Fitting a nanobody to a helical patch of a retrotransposon polyprotein

The site poses a problem of mixed chemistry: acidic and basic side chains lie among exposed hydrophobic ones, on helices and an adjoining loop. A binder must cover nonpolar surface without stranding charged groups away from water. The target is a segment of the retrovirus-related Pol polyprotein from transposon TNT 1-94, from Pentapetalae, and the binder is a 125-residue nanobody.

Target: MRQKHQGSTKVKRAQLQALRREFELLTMKEGEKVDIFLGRALSMVNKMKSNGENMEQSMVVSKILRSLTSKYNYIVCSIEESNDLSSLTLDELHGSLLVHEQRMQEQSVEEQVLKISQDESLGQGRG

Starting nanobody: QVQLVESGGGSVQAGGSLRLSCAASGSTDDIIVVGWFRQAPGKEREGVAALVVYFGRKYYANSVKGRFTVSLDNAKNTVYLQMNSLKPEDTALYYCAAGDVDSDRTAPFDDFDYWGQGTQVTVSA

In silico complex, binder last:
Amino acid sequence: MRQKHQGSTKVKRAQLQALRREFELLTMKEGEKVDIFLGRALSMVNKMKSNGENMEQSMVVSKILRSLTSKYNYIVCSIEESNDLSSLTLDELHGSLLVHEQRMQEQSVEEQVLKISQDESLGQGRG
Amino acid sequence: QVQLVESGGGSVQAGGSLRLSCAASGSTDDIIVVGWFRQAPGKEREGVAALVVYFGRKYYANSVKGRFTVSLDNAKNTVYLQMNSLKPEDTALYYCAAGDVDSDRTAPFDDFDYWGQGTQVTVSA
Repeated sequence: MRQKHQGSTKVKRAQLQALRREFELLTMKEGEKVDIFLGRALSMVNKMKSNGENMEQSMVVSKILRSLTSKYNYIVCSIEESNDLSSLTLDELHGSLLVHEQRMQEQSVEEQVLKISQDESLGQGRG
Repeated sequence: QVQLVESGGGSVQAGGSLRLSCAASGSTDDIIVVGWFRQAPGKEREGVAALVVYFGRKYYANSVKGRFTVSLDNAKNTVYLQMNSLKPEDTALYYCAAGDVDSDRTAPFDDFDYWGQGTQVTVSA
């Protein structure tokens, strides 16, 4: 029993090290929807928890904020300046990102002629 | 490594309702999106509804919005499509699909990895 648990613990630690590296490299892809990106991020968090990681919500929030594409630069700056990131929940972050995604999609669809991508360039220019 | 089996298709008159079920089995831990597609004769397969597993966000084709509802029962590993106010234009072969985390997906209807064999829905005038 103890030897199996020790062997399982060593395997879980090795798997966790690989998952931590994958999580560090995680970034939002160009054109990726917020829900899809957050799904990928949370899948990795759940795998790390299964392998013994205690991952605080603030660490996940901070990683998500650092990993978004440049289209989100203004909302990221706004969140970081106006919130205590140790208390911002994933639900609050998710809701804020969805609202901004929806607004950007409506602008992109409706204003193609007027849009030289200045708003998108400003977001991407910060990336 | 994920198997999807649809059921609940059939024939119904316009204005009627059907509920499709999709039982998933196998290694579902990496599934981040589930959904329904349909293909009418002579047309391309199109997305109908998708559900992102985390946060439960749902997406619908404009032609079914307000009439169809996708849902997931995690305890049963079963995806549902409730179809209300059915129209003859909804006649199609309906497919359940699932996408995992390793797919090159950027949007909810992109790049599904696992597919069922389909269940026929026929709506008569």

Nothing here is measured, since all structures and outcomes come from a predictive model. Numbering runs sequentially along each chain, not by an antibody scheme. Substitutions are always in the binder, and each mutant is built on and compared with the current lead, initially the starting nanobody.

1. With V34→L, predicted binding stays about where it is. Neither side chain at this CDR1 position keeps a steady contact with the target, so the extra carbon probably has nothing to offer the interface. The starting design remains the lead.

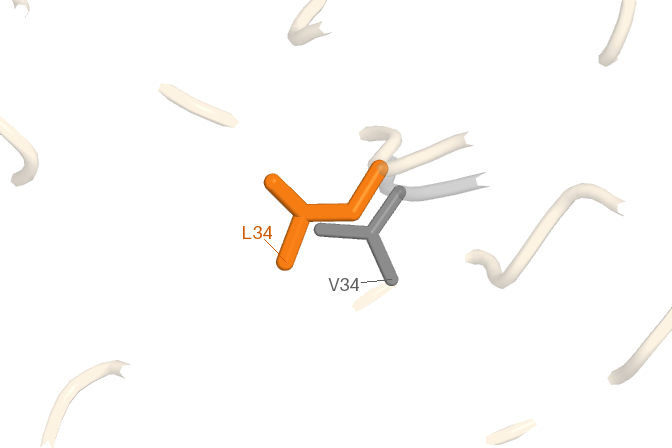
V34→L, with no target residue near enough to draw; close-ups show old side chains in gray, new ones in orange and the target in blue. These views use one predicted model apiece and draw its polar contacts as dashes; the description keeps to bonds found in a majority of the models.

2. The model says T28→I/D30→S/F55→G/A107→G weakens the interface, and it cannot place the mutant reliably. In the lead, T28 has no steady contact, A107 only grazes the target, D30 forms a salt bridge with target K47, and F55 in CDR2 rests against target L38, L42 and H94. Stripping that ring from a largely hydrophobic patch is a plausible cause, though four substitutions share the result. None is kept.

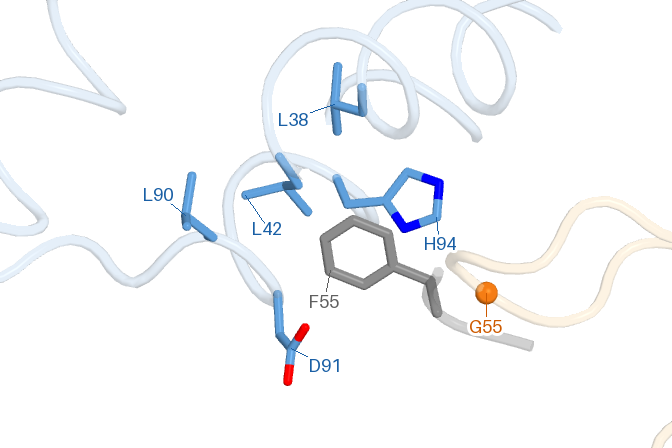
F55→G beside target L38, L42, L90, D91 and H94.

3. Y54→M/T106→D yields a binder predicted to grip far less firmly, with no dependable pose. Y54 in CDR2 normally lies across target G39, L42 and S43 and hydrogen-bonds to N46, a bond methionine cannot reproduce well. T106 in CDR3 sits against target G31 and E32, where aspartate would bring like charges together. Either substitution could be responsible, and both are dropped.

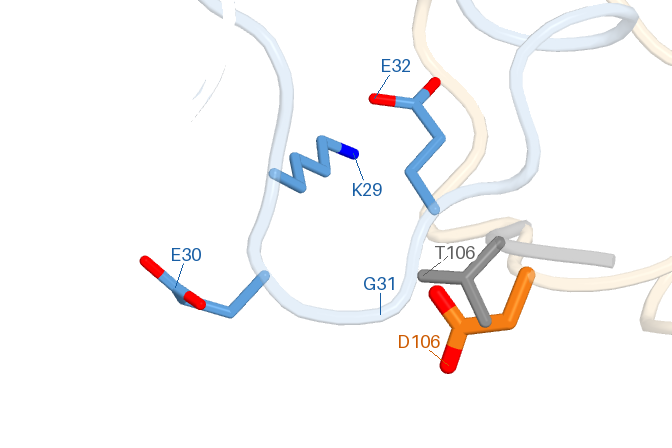
T106→D beside target K29, E30, G31 and E32.

4. What happens with D30→S/V52→A is that predicted binding rises sharply. Position 30 in CDR1 gives up its salt bridge to target K47 and merely brushes S43. In CDR2, A52 touches target D35 as valine did, while F55 gains contact with target L90. A smaller residue at 52 may let the loop settle closer, and an exposed salt bridge may be worth little, but the two effects cannot be separated. This mutant becomes the current lead.

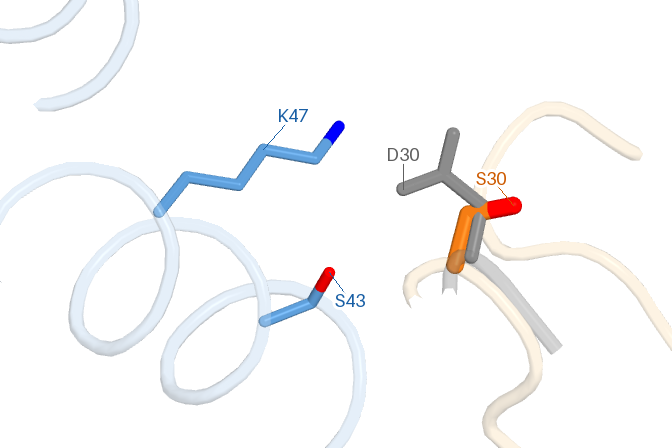
D30→S beside target S43 and K47.

5. In the model, S103→D/R105→Y leaves the interface about as strong as before. Both positions are in CDR3: 103 still only skims target K29, and tyrosine leans on target I36 as arginine did. Binder D104 loses its salt bridge to K29, while S30 gains a hydrogen bond to target K47 and I32 reaches target I36 and R40. These shifts may cancel, and the lead is unchanged.

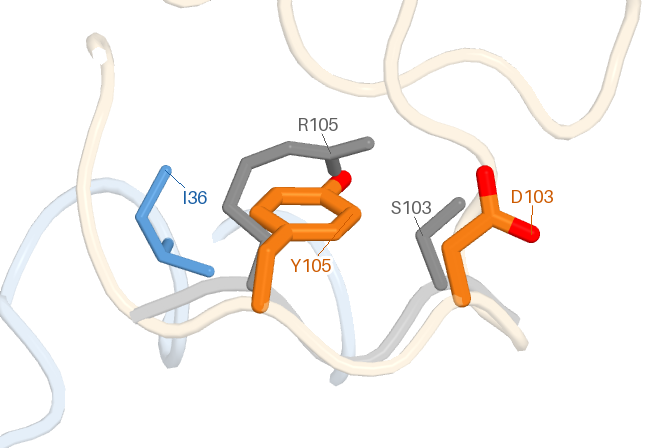
R105→Y and S103→D, with target I36.

6. T106→F/P108→D gives a binder expected to hold on much less firmly. The pose shifts, and F106 hardly meets target E32 and I36, without the backbone hydrogen bond T106 made to target K33. D108 loses proline's packing against target K33 and I36. New CDR1 contacts do not compensate. Bulk beside the target loop and charge beside I36 are both suspects, and the pair is discarded.

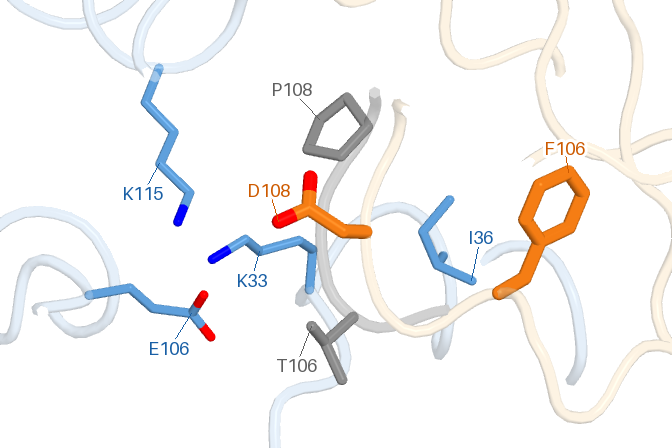
T106→F and P108→D with the target's K33, I36, E106 and K115, the old binder laid onto the new pose.

7. Computed binding holds steady with D104→N. The salt bridge from this CDR3 residue to target K29 becomes a neutral hydrogen bond. The charge therefore seems dispensable, perhaps because water screens the pair. The lead keeps D104.

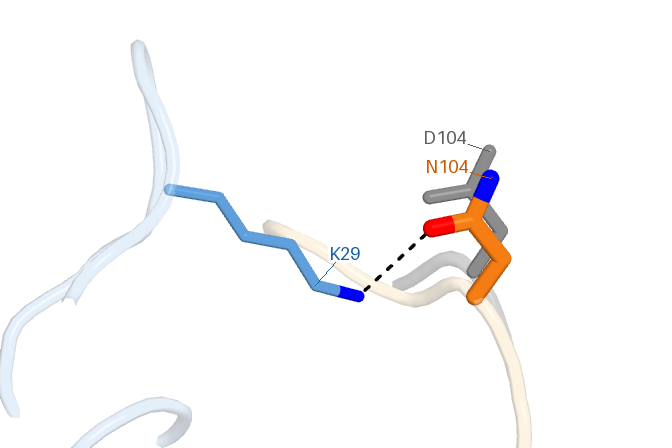
D104→N beside target K29.

8. The model says F55→N greatly weakens the interface, leaving no trustworthy pose. Phenylalanine covers target L38, L42, L90 and H94, and a small polar amide is poorly suited to burying three leucines. Because this substitution comes alone, it is direct evidence that position 55 matters. F55 stays.

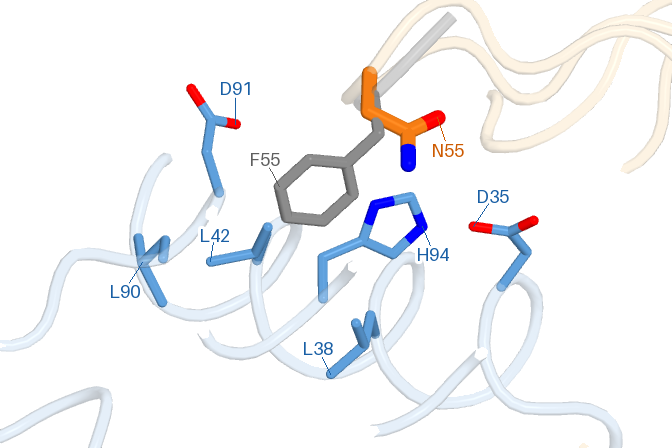
F55→N laid onto the earlier design's pose, with target D35, L38, L42, L90, D91 and H94.

9. R57→T yields a binder predicted to grip more firmly. Arginine in CDR2 formed a salt bridge with target D35 and lay against L98. Threonine stays in contact with D35 and hydrogen-bonds to both it and target H94. A short side chain that serves two polar partners probably pays less for being immobilized than a long, flexible one. This mutant is the new lead.

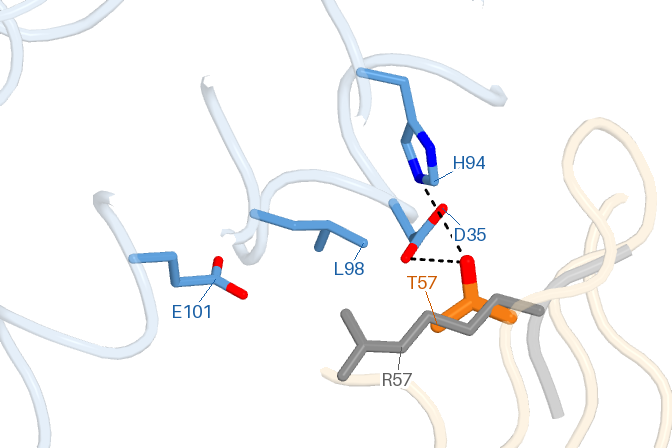
R57→T beside target D35, H94, L98 and E101.

10. With T57→A, predicted binding falls steeply. Alanine makes neither hydrogen bond and scarcely reaches target D35. Shortness alone thus cannot explain threonine's advantage, which seems to rest on a hydroxyl held between target D35 and H94. T57 is retained.

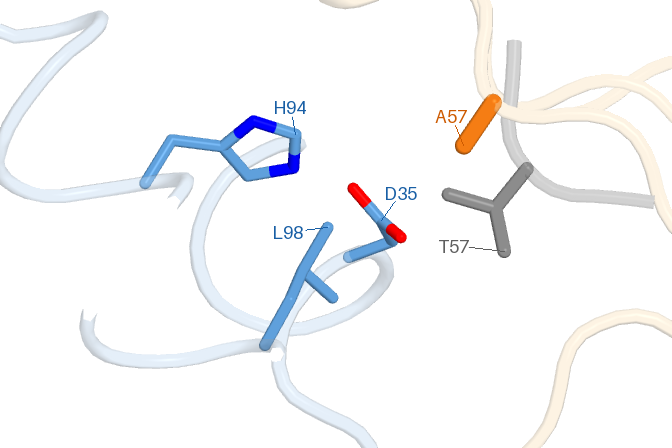
T57→A beside target D35, H94 and L98.

11. According to the model, T57→F/S103→Q/T106→V/A107→G weakens the interface severely, and no reliable pose emerges. Phenylalanine cannot supply T57's hydrogen bonds to target D35 and H94, and valine removes T106's hydroxyl beside the target loop. S103 and A107 had only glancing contacts. Position 57 could account for the loss, but nothing isolates it here, and all four are set aside.

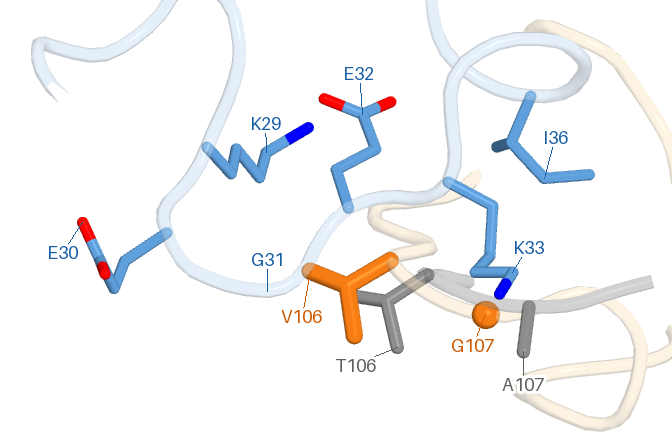
T106→V and A107→G beside target K29, E30, G31, E32, K33 and I36.

12. V101→A/A107→G produces a binder expected to grip about as firmly as the lead. Trimming V101 in CDR3 reduces its packing against target R40 and S43 to a light touch, and G107, like alanine, just grazes target K33 and I36. Binder P108 also loses contact with K33. These contacts appear to contribute little, and the lead stands.

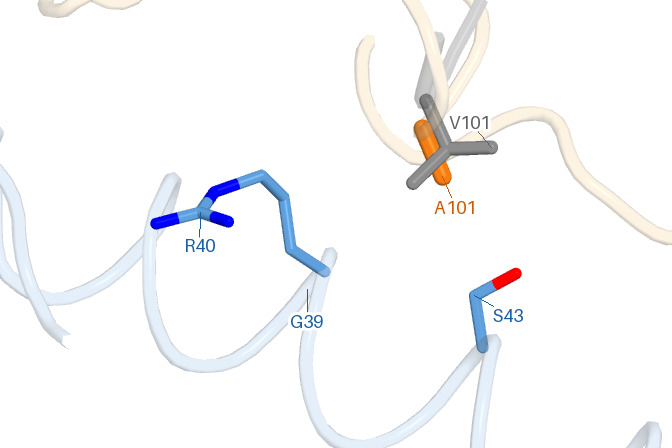
V101→A beside target G39, R40 and S43.

13. Predicted binding hardly moves with P108→I. Proline rested on target K33, whereas isoleucine meets target I36, a natural hydrophobic partner that binder I32 now reaches too. Meanwhile T57 loses its packing against target D35, and T106 against G31. The exchange looks even, so the lead keeps P108.

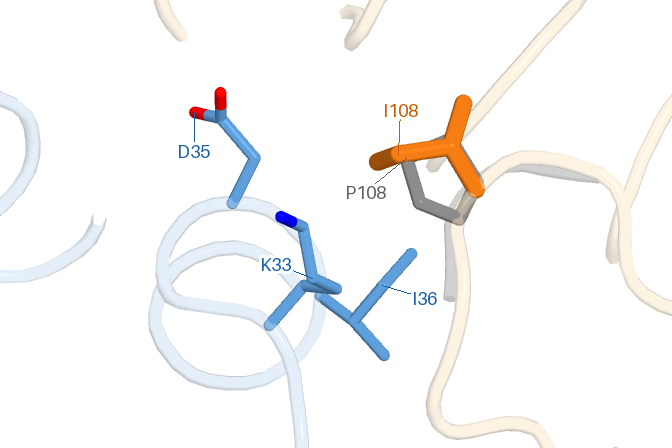
P108→I beside target K33, D35 and I36.

14. The model says G99→L/V101→A/A107→G/P108→I strengthens the interface. L99 in CDR3 brushes target I36 where glycine had no steady contact, and I108 now packs against both target K33 and I36. A101 and G107 touch only lightly. Binder I32 also gains I36 as R105 leaves it, and D104 loses its salt bridge. The other three substitutions were neutral in mutants 12 and 13, so the gain may come from L99 or from the combination, plausibly through better burial of I36. All four enter the lead.

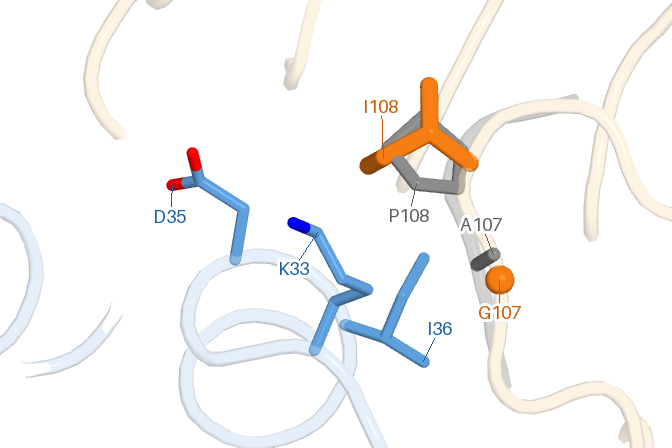
P108→I and A107→G beside target K33, D35 and I36.

15. I32→V/A52→T/Y54→R/Y59→N yields a binder predicted to grip far less firmly. V32 no longer reaches target I36. R54 keeps target L42 and finds a salt bridge to D91, but gives up G39, S43 and N46. T52 gains a hydrogen bond to target D35, while N59 loses tyrosine's bond to it. Binder F55 slips off target L90, and T57 loses its bond to H94. The new polar pairs seem a poor trade for the original fit, and none of the substitutions is kept.

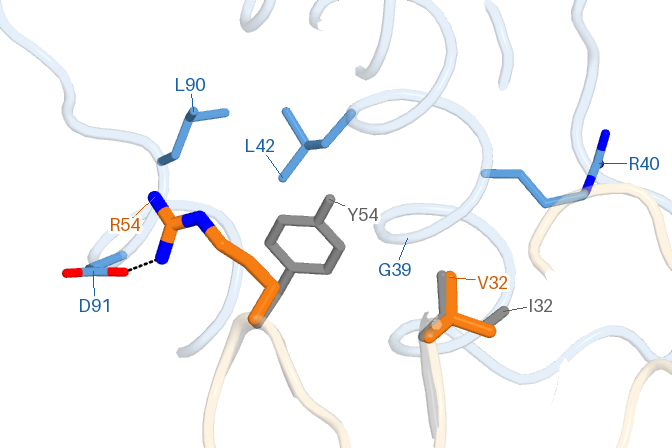
Y54→R and I32→V with target G39, R40, L42, L90 and D91, the old binder laid onto the new pose.

16. With Y54→L/F55→S, predicted binding goes down. L54 moves onto target L38, L42 and H94, much of the patch F55 covered, and abandons tyrosine's contacts with G39, S43 and N46. S55 touches H94 and hydrogen-bonds to target D35, while T57 loses both of its hydrogen bonds. Leucine may partly stand in for the missing phenylalanine, but apparently cannot do the work of two rings. Both aromatics stay.

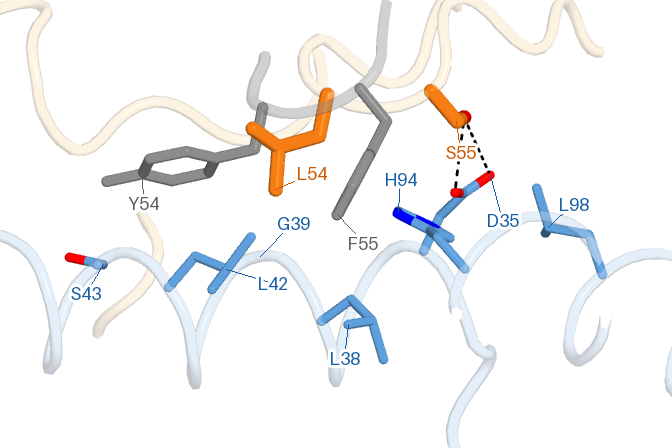
F55→S and Y54→L beside target D35, L38, G39, L42, S43, H94 and L98.

17. In the model, S103→N leaves the interface essentially intact. The hydrogen bond to target K29 involves the backbone and persists with either residue, which probably explains the tolerance. Binder T106 simply trades contact with target K29 for G31. The lead keeps S103.

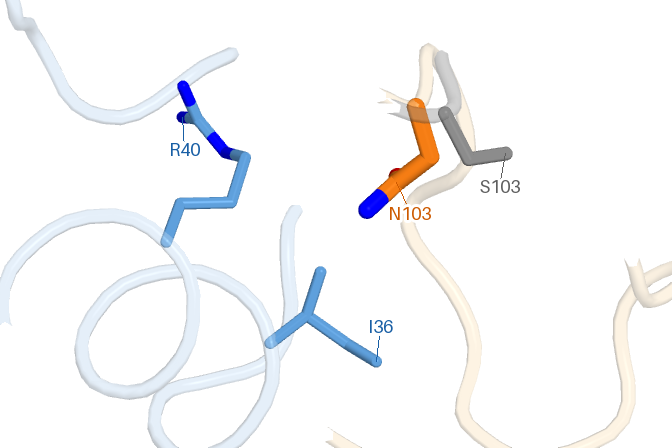
S103→N, with target I36 and R40.

The best design overall is mutant 14, which carries D30→S/V52→A/R57→T/G99→L/V101→A/A107→G/P108→I. It is predicted to bind far better than the starting nanobody, with a confidently modelled interface.

Final nanobody: QVQLVESGGGSVQAGGSLRLSCAASGSTDSIIVVGWFRQAPGKEREGVAALAVYFGTKYYANSVKGRFTVSLDNAKNTVYLQMNSLKPEDTALYYCAALDADSDRTGIFDDFDYWGQGTQVTVSA

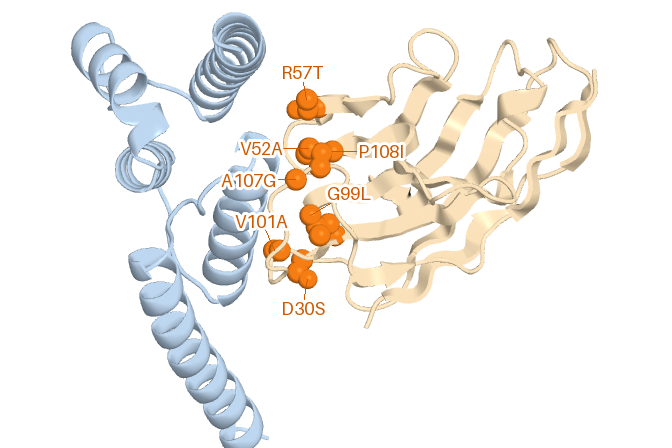
The final complex, with the target in pale blue, the binder in pale orange and side chains that differ from the start as orange spheres.

The predictions favor an interface built around CDR2. The clearest preferences are a large hydrophobic side chain at 55, here phenylalanine over target L38, L42, L90 and H94, and threonine at 57, hydrogen-bonding to target D35 and H94. Evidence from combined substitutions also supports Y54 along the helix from target G39 to N46, Y59 beside target D35, and a small residue at 52 together with S30.

Around target I36, the predictions favor nonpolar side chains acting together: I32, L99 and I108. T106, whose backbone pairs with target K33, is best left alone, although every replacement came with other substitutions. Positions 34, 101, 103, 104, 105 and 107 tolerate some change. What to avoid is a small or polar residue at 55, loss of the hydroxyl at 57, and probably bulk or negative charge at 106. Salt bridges are not worth pursuing for their own sake, since the best design has none of the three it started with.